# An antibody Fv against a helical face of a putative regulator protein

The surface covered by the antibody lay on a putative regulator protein and consisted mainly of one face of a helix, the loop after it and the start of the next helix. It offered a small hydrophobic patch beside several acidic side chains.

Target sequence: MYQSELLDAYKKAKNYVQDKQIAHDLNVNASRISEMRKGRRYISDSEAVFLAENSGIDPEIALLGCHADRNENPHIKGMWENIAKKV

Starting Fv: VH: EVQLVESGGGVVQPGGSLRLSCVASGFNFSVANMNWVRQAPGKGLEWVAFVRHGGKRKYYAESVRGRFTISRDDSKNTVFLQMDSLRPEDTAIYYCAKTVVFLSNSKLTYTLYHWGQGTLVTVSS VL: QSALTQPASVSGSPGQSITISCTGTTSDLEDYSSLSWYQQHPGKAPKAIIFDVSKRPSGISNRFSGSKFGNTASLTISGLQAEDEADYYCAAHLGSRIVLFGGGTKVTVL

Co-folded model of the target and the binder:
């Protein structure tokens, strides 16, 4: 899941040790971060940009990665991931 | 404590060049988005240039496009402004400023939250 | 041509409230534009005092408040004090990378 990688990058950039610290910064409860990591809830476009801009990640790459996560078809998911490599 | 310290200002003739530096401390520079903002004597603020973390995305005010180049060296916590083909109207105090991104109610907002004290550039014959 | 218009000067007596307007001319102050206010004392760097129309950075007095109606934003300084004498700039942030400043307003405390 790209979303879990994005959350890990943010956690590292902030020197955080617990996911609830991310939840505080996004103004969501800690269960929502757990759901994002499990693929049960998607990171919104605004959340993806916020996380990327504070992690040293280009927000366009984060938007494409999170969009790829929303696709269940592995072939279509791969197409989006290939576009992200070209950005 | 966040600090931004500009240097490299001076007096140059029209058509000359200067390179400004802004040394940053007190935050993780490598993830920060950086700006130059200028203020002509007795005048208002004018945004000049932006460089994203990683250094590959750069944007310029139309008044300086093609003449000024922003860059960064993350190993030195420094952002630069190379100013070429200088004109008298480029005379200003040049400030380094850090963008901060906020998220509130699913809305992204941006602010020039931290500023240096500026460095004076004078372009005159 | 997109410009933010501010009055050149505003004055008030200590303890009064004053309001500084910031009006878009040919561009709307839309919800996707981040609106900020900056205070600048003579010889000093600007300081952010309001972001996202009405929010205050940490350490900024609640005497400073912001609002927006239509294409006009307002900065209100209540309980005016001598140290509020400064120049005030509104700015529209178009994404992370483009900032359009207003012309500035000089506040005088009588």
């Amino acid at each position: 899941m790209y979303q879990s990688e994005l959350l890990d990058a943010y956690k590292k950039a902030k020197n955080y040790v617990q996911d609830k610290q991310i939840a505080h910064d996004l103004n969501v409860n800690a269960s929502r971060i757990s759901e994002m990591r499990k693929g049960r809830r998607y990171i919104s476009d605004s959340e993806a940009v916020f996380l990327a801009e504070n992690s040293g990640i280009d927000p366009e790459i984060a938007l494409l990665g999170c969009h790829a996560d929303r696709n269940e078809n592995p072939h279509i998911k791969g197409m989006w991931e290939n576009i992200a490599k070209k950005v | 404590e966040v600090q931004l310290v500009e240097s490299g200002g001076g007096v140059v003739q029209p058509g000359g060049s200067l390179r400004l530096s802004c040394v940053a401390s007190g935050f993780n520079f490598s993830v920060a988005n950086m700006n130059w903002v200028r203020q002509a004597p007795g005048k208002g603020l004018e945004w000049v240039a932006f460089v994203r973390h990683g250094g590959k995305r750069k944007y310029y005010a139309e008044s300086v496009r093609g003449r000024f180049t922003i860059s960064r060296d993350d190993s030195k916590n420094t952002v630069f402004l190379q100013m070429d083909s200088l004109r008298p109207e480029d005379t200003a105090i040049y400030y380094c400023a850090k963008t901060v991104v906020f998220l509130s109610n699913s809305k992204l907002t941006y602010t020039l939250y931290h500023w240096g004290q500026g460095t004076l550039v004078t372009v005159s014959s | 041509q997109s410009a933010l218009t501010q009055p050149a000067s505003v004055s008030g007596s200590p303890g009064q409230s004053i309001t500084i307007s910031c009006t878009g001319t040919t561009s709307d102050l839309e919800d996707y534009s981040s609106l900020s206010w900056y205070q600048q004392h003579p010889g000093k760097a600007p300081k952010a005092i309001i972001f996202d129309v009405s929010k205050r950075p940490s350490g900024i007095s609640n005497r400073f408040s912001g609002s927006k109606f239509g294409n006009t934003a307002s900065l209100t300084i209540s309980g005016l004090q001598a140290e509020d004498e400064a120049d005030y700039y509104c700015a529209a942030h178009l994404g992370s990378r483009i900032v359009l400043f207003g012309g500035g307003t000089k506040v005088t405390v009588l």

Numbering runs sequentially along each chain. Binder residues are marked VH or VL, and unmarked residues belong to the target.

At the start, VH Leu103 and VH Leu108 covered the patch around Val49 and Phe50. VH Asn33 and VH His53 hydrogen-bonded to Glu53, while VH Arg52 formed salt bridges with Asp58 and Glu60. All structures and outcomes were computed predictions, and nothing was measured in a laboratory.

## 1. VH Val31 to Asn, Arg52 to Leu, His53 to Tyr and Tyr110 to Ile

Versus the starting design, this variant was predicted to bind far worse. No reliable pose emerged. Leucine could not replace the salt bridges of VH Arg52, a plausible cost, although any of the four edits could have contributed.

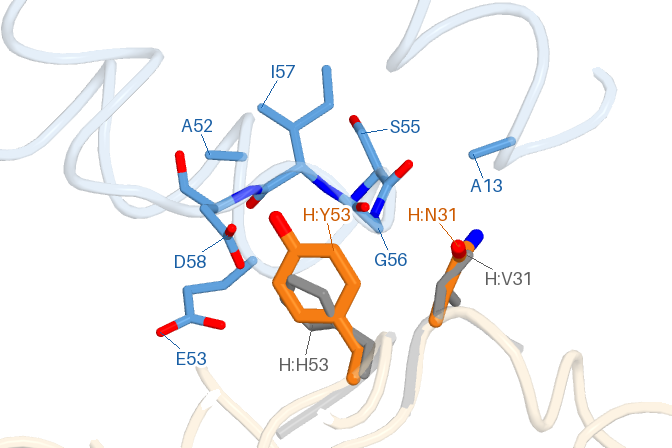
VH His53 to Tyr and VH Val31 to Asn, overlaid on the earlier pose near Glu53, Ser55 and Gly56, with old side chains gray, new ones orange and target residues blue. Only one of the repeated predictions is pictured each time, with dashes for its possible hydrogen bonds; a bond that most other predictions lack is treated as absent in the text.

## 2. VH Asn33 to Ser, Leu108 to Thr and Tyr110 to Leu; VL Ser96 to Tyr

These edits appeared to leave predicted affinity lower. The shorter VH Ser33 lost the hydrogen bond to Glu53. VH Thr108 bonded to the Ser46 backbone but gave up Phe50, and new packing of VL Tyr96 against Val49 apparently did not compensate.

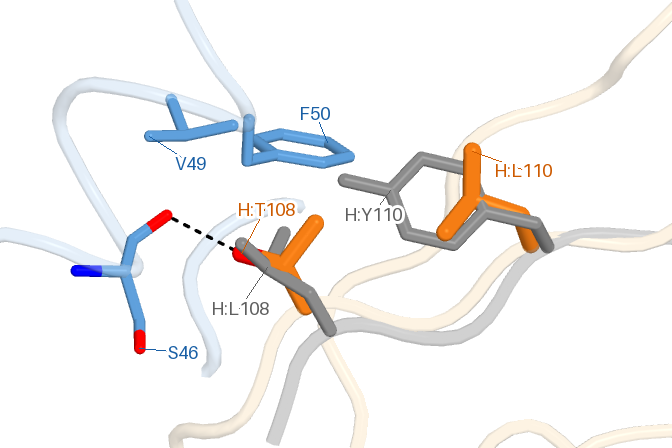
VH Leu108 to Thr and VH Tyr110 to Leu beside Ser46, Val49 and Phe50.

## 3. VH Val31 to Ser, Arg52 to His, Phe102 to Ser and Leu108 to Arg

With these edits applied, modelled binding was sharply reduced, and the Fv could not be placed with confidence. The variant removed a positive charge from the acidic site and introduced one at the hydrophobic patch, both likely mismatches.

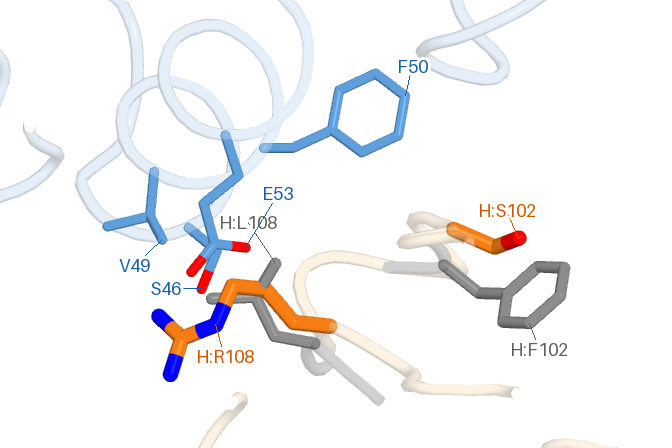
VH Leu108 to Arg and VH Phe102 to Ser near Val49 and Phe50.

## 4. VH Phe102 to Arg and Ser106 to Asn

Compared with the starting design, this pair was predicted to bind better, and the variant became the current lead. VH Asn106 kept the backbone hydrogen bond to Ser46 and added a bond to Ser44, probably through the longer reach of its amide. VH residue 102 only grazed Phe50 before and after, though its contribution was not tested separately.

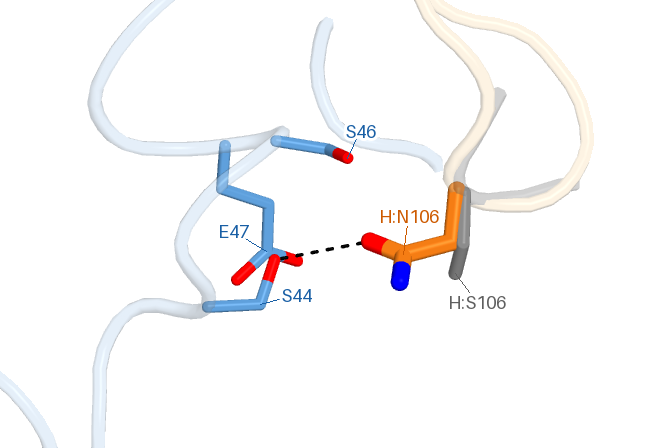
VH Ser106 to Asn beside Ser44, Ser46 and Glu47.

## 5. VH Val31 to Ile, Asn106 to Asp and Leu108 to Pro; VL Ser96 to Gly

This set seemed to leave computed affinity about where it was, and it was not kept. VH Ile31 lay against Ser55 and Gly56 as valine had. VH Asp106 lost the Ser44 bond and VH Pro108 lost Phe50, while VH Val101 gained a backbone hydrogen bond to Asn54. Gains and losses may have cancelled.

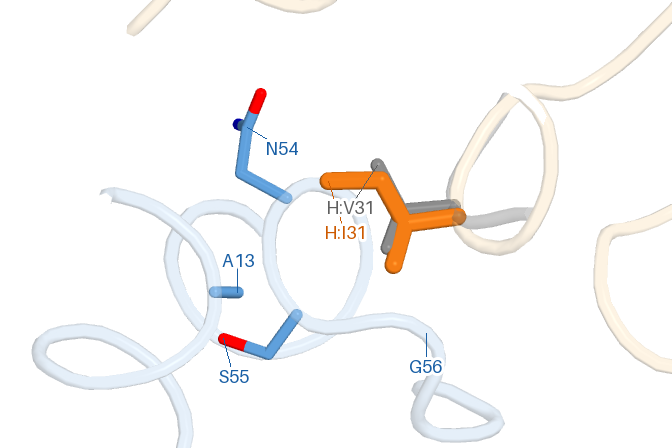
VH Val31 to Ile near Ser55 and Gly56.

## 6. VH Arg52 to Asn, Val101 to Ser, Arg102 to Ile and Leu103 to Phe

With these changes made, predicted binding fell steeply. VH Asn52 retained neither salt bridge, and VH Ser101 merely brushed Glu53, where valine had packed. The unedited VH Asn33 and VH His53 also lost their bonds to Glu53, suggesting a wider loosening, even though VH Phe103 still covered the hydrophobic patch.

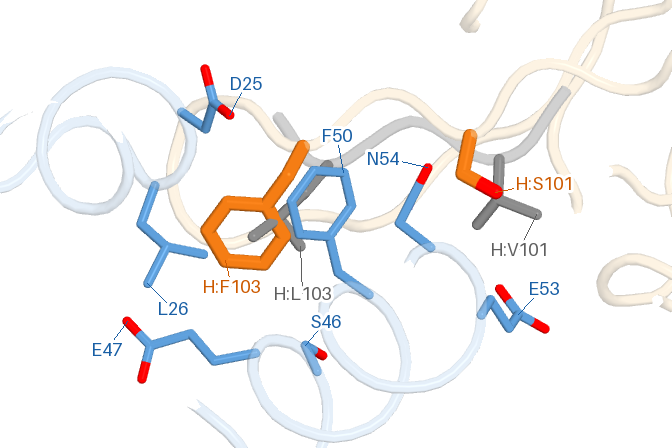
VH Leu103 to Phe and VH Val101 to Ser near Leu26, Phe50 and Glu53.

## 7. VH Leu108 to Pro; VL Asp31 to Asn, His93 to Ser and Ser96 to Gly

Versus the current lead, this variant was expected to bind better, and it took over. VH Pro108 held Ser46 and Val49 but released Phe50, while the edited VL residues made little or no contact. Elsewhere, VH Tyr110 gained a hydrogen bond to Glu53 and VH Val101 a backbone bond to Asn54. VH Leu103 traded Glu47 for Leu26, and VH Asn106 lost Ser44.

Proline may have reshaped the third VH binding loop. However, VH Pro108 and VL Gly96 had brought no net gain in variant 5, so the accompanying edits mattered.

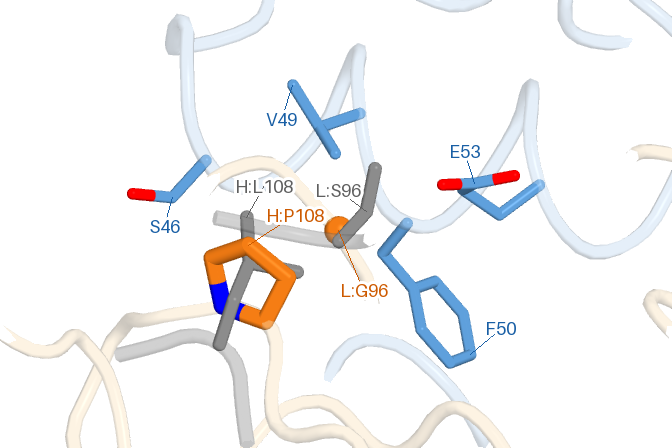
VH Leu108 to Pro and VL Ser96 to Gly near Ser46, Val49 and Glu53.

## 8. VH Val31 to Phe and Asn106 to Leu

These two edits appeared to leave modelled affinity much lower. The contacts did not explain it: VH Phe31 kept Ser55 and Gly56 and added Ala13, while VH Leu106 retained the backbone bond to Ser46.

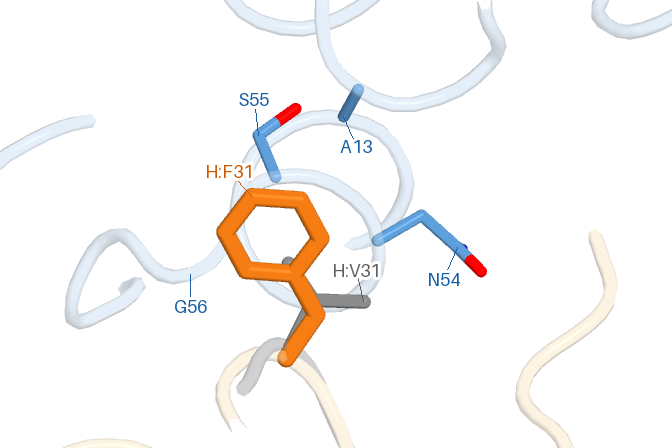
VH Val31 to Phe beside Ala13, Ser55 and Gly56.

## 9. VL Leu29 to Ile and Gly95 to Arg

With this pair applied, predicted binding was roughly maintained. Neither position engaged the target consistently before or after, and the current lead stood.

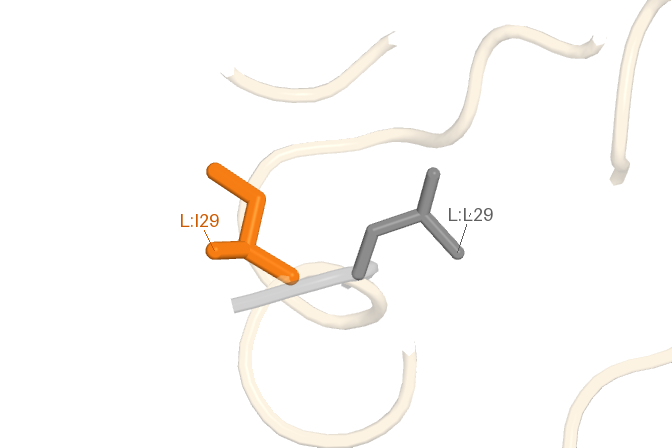
VL Leu29 to Ile, with no target residue near enough to draw.

## 10. VH Arg52 to Thr, Val101 to Ile and Tyr110 to Gly; VL Gly96 to Asp

Against the current lead, this variant was computed to bind far worse, and its pose was uncertain. It removed side chains that had bonded to Glu53, Asp58 and Glu60. VL Asp96 may also have put a repelling charge near Glu53.

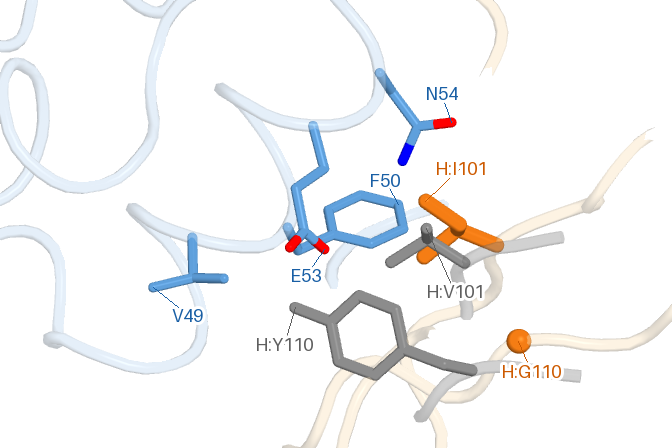
VH Val101 to Ile and VH Tyr110 to Gly near Glu53 and Asn54.

## 11. VH His53 to Ile, Lys107 to Arg and Tyr110 to Asp; VL Gly96 to Ala

This combination seemed to leave predicted affinity far lower. Without a dependable pose, the cause could only be inferred: two hydrogen-bond partners of Glu53 had been replaced, one by a hydrocarbon and the other by a like charge.

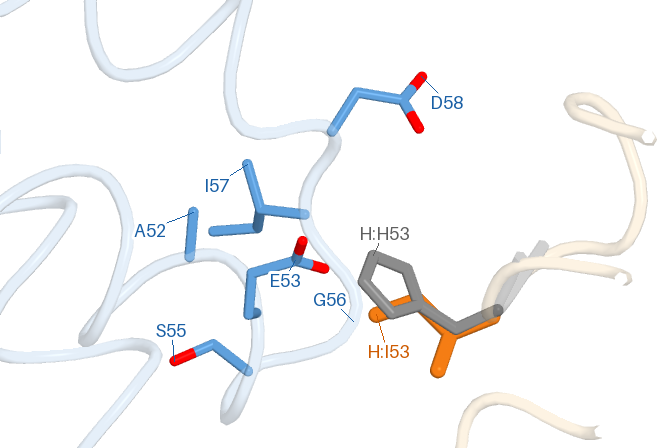
VH His53 to Ile, overlaid on the earlier pose near Glu53, Gly56 and Ile57.

## 12. VH Asn33 to His, Arg52 to Thr, Leu103 to Met and Tyr110 to Gly

With these edits in place, expected binding was greatly reduced, and no convincing complex emerged. The variant shared VH Thr52 and VH Gly110 with variant 10, again implicating the loss of partners for the target's carboxylates.

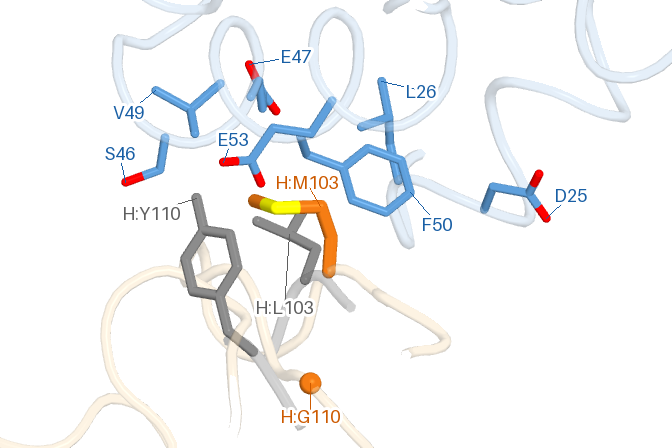
VH Leu103 to Met and VH Tyr110 to Gly near Leu26, Phe50 and Glu53.

## 13. VH Lys107 to His; VL Leu29 to Ile

Versus the current lead, this variant was predicted to bind about equally well, and it was not adopted. Either side chain at VH position 107 only skimmed Ser46, and VL position 29 still had no lasting contact.

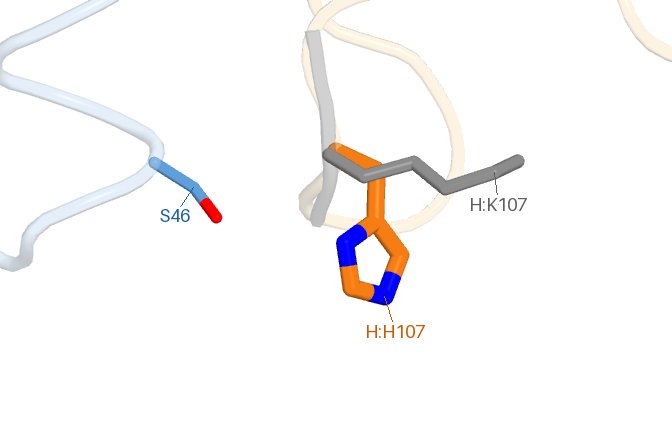
VH Lys107 to His beside Ser46.

## 14. VH His53 to Trp and Arg102 to Leu

The pair appeared to leave computed affinity much lower. VH Trp53 rested on Gly56, Ile57 and Asp58 but lacked histidine's bond to Glu53. VH Asn33 also lost Glu53, and VH Arg52 lost Pro59 and Glu60. Since VH residue 102 stayed peripheral, disruption by the bulky indole seemed the likelier cause.

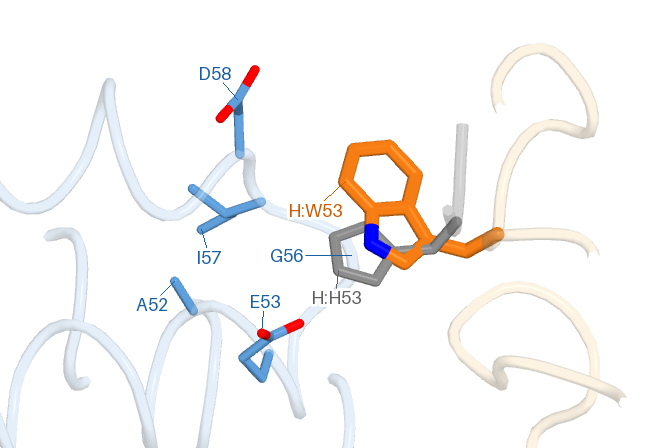
VH His53 to Trp near Glu53, Gly56, Ile57 and Asp58.

## 15. VH Lys107 to His and Tyr113 to Glu; VL Gly95 to Arg and Arg97 to Gly

With these edits applied, predicted binding was enhanced, and the variant became the current lead. No edited residue gained a contact, but VH Arg57 formed a salt bridge with Glu60 and VH His53 added packing against Glu53. The effect was presumably indirect. Variants 9 and 13 had carried VL Arg95 and VH His107, respectively, without benefit, which pointed to the other two edits or to the combination.

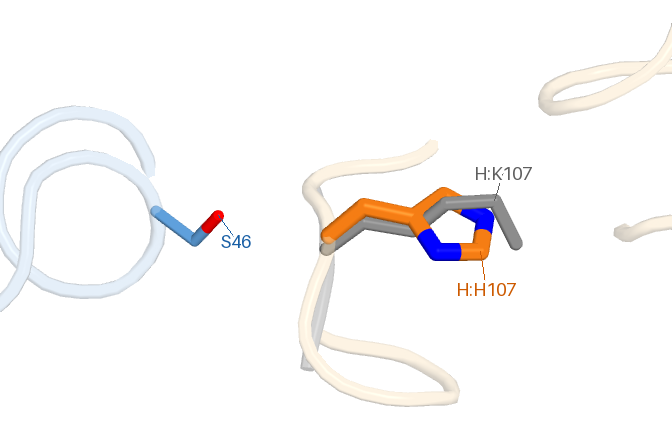
VH Lys107 to His next to Ser46.

## 16. VH Ser30 to Gly, Asn33 to His, Arg57 to Lys and Glu113 to Gly

Relative to the current lead, this variant was modelled to bind worse. VH His33 bonded to both the side chain and the backbone of Glu53, and VH His53 gained a bond to the Ile57 backbone. VH Lys57, however, lost the Glu60 salt bridge, suggesting that arginine's reach and shape mattered beyond its charge. Neither new glycine engaged the target, though either could have loosened its loop.

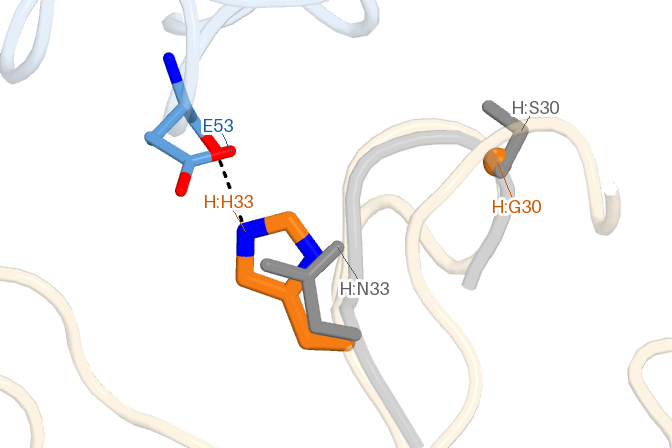
VH Asn33 to His and VH Ser30 to Gly, shown with Glu53.

## The final design and its recognition of the target

Variant 15 was the best overall and was predicted to bind far better than the start. It combined its own edits with those of variants 4 and 7.

Final Fv: VH: EVQLVESGGGVVQPGGSLRLSCVASGFNFSVANMNWVRQAPGKGLEWVAFVRHGGKRKYYAESVRGRFTISRDDSKNTVFLQMDSLRPEDTAIYYCAKTVVRLSNNHPTYTLEHWGQGTLVTVSS VL: QSALTQPASVSGSPGQSITISCTGTTSDLENYSSLSWYQQHPGKAPKAIIFDVSKRPSGISNRFSGSKFGNTASLTISGLQAEDEADYYCAASLRGGIVLFGGGTKVTVL

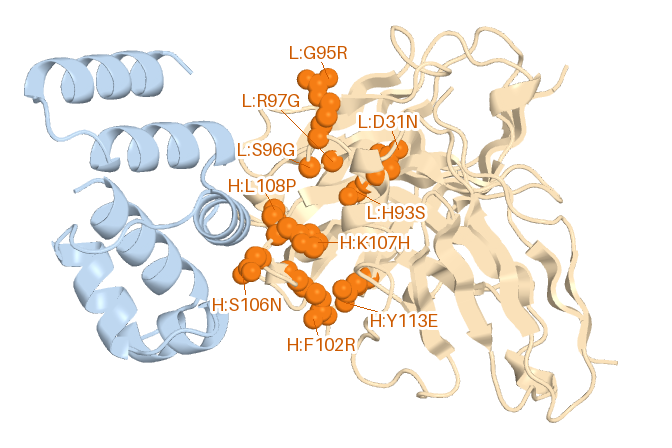
The final complex, with the target pale blue, the binder pale orange and side chains that differ from the start as orange spheres.

The predictions favored a binder that satisfied the target's carboxylates: VH Arg52 and VH Arg57 at the Asp58 and Glu60 site, and VH Asn33, VH His53 and VH Tyr110 hydrogen-bonding to Glu53. Every variant that replaced one of these fared worse, although always alongside other edits.

Nonpolar side chains of modest size completed the interface, with VH Leu103 on Leu26 and Phe50, VH Pro108 on Val49, VH Val101 against Glu53 and VH Val31 over Ser55 and Gly56. Small polar residues suited VH position 106, beside Ser46.

The predictions argued against large aromatics at VH positions 31 and 53, acidic groups near Glu53 and charge on the hydrophobic patch. They favored keeping the polar core intact while varying the neighbouring loop residues, including those that never engaged the target.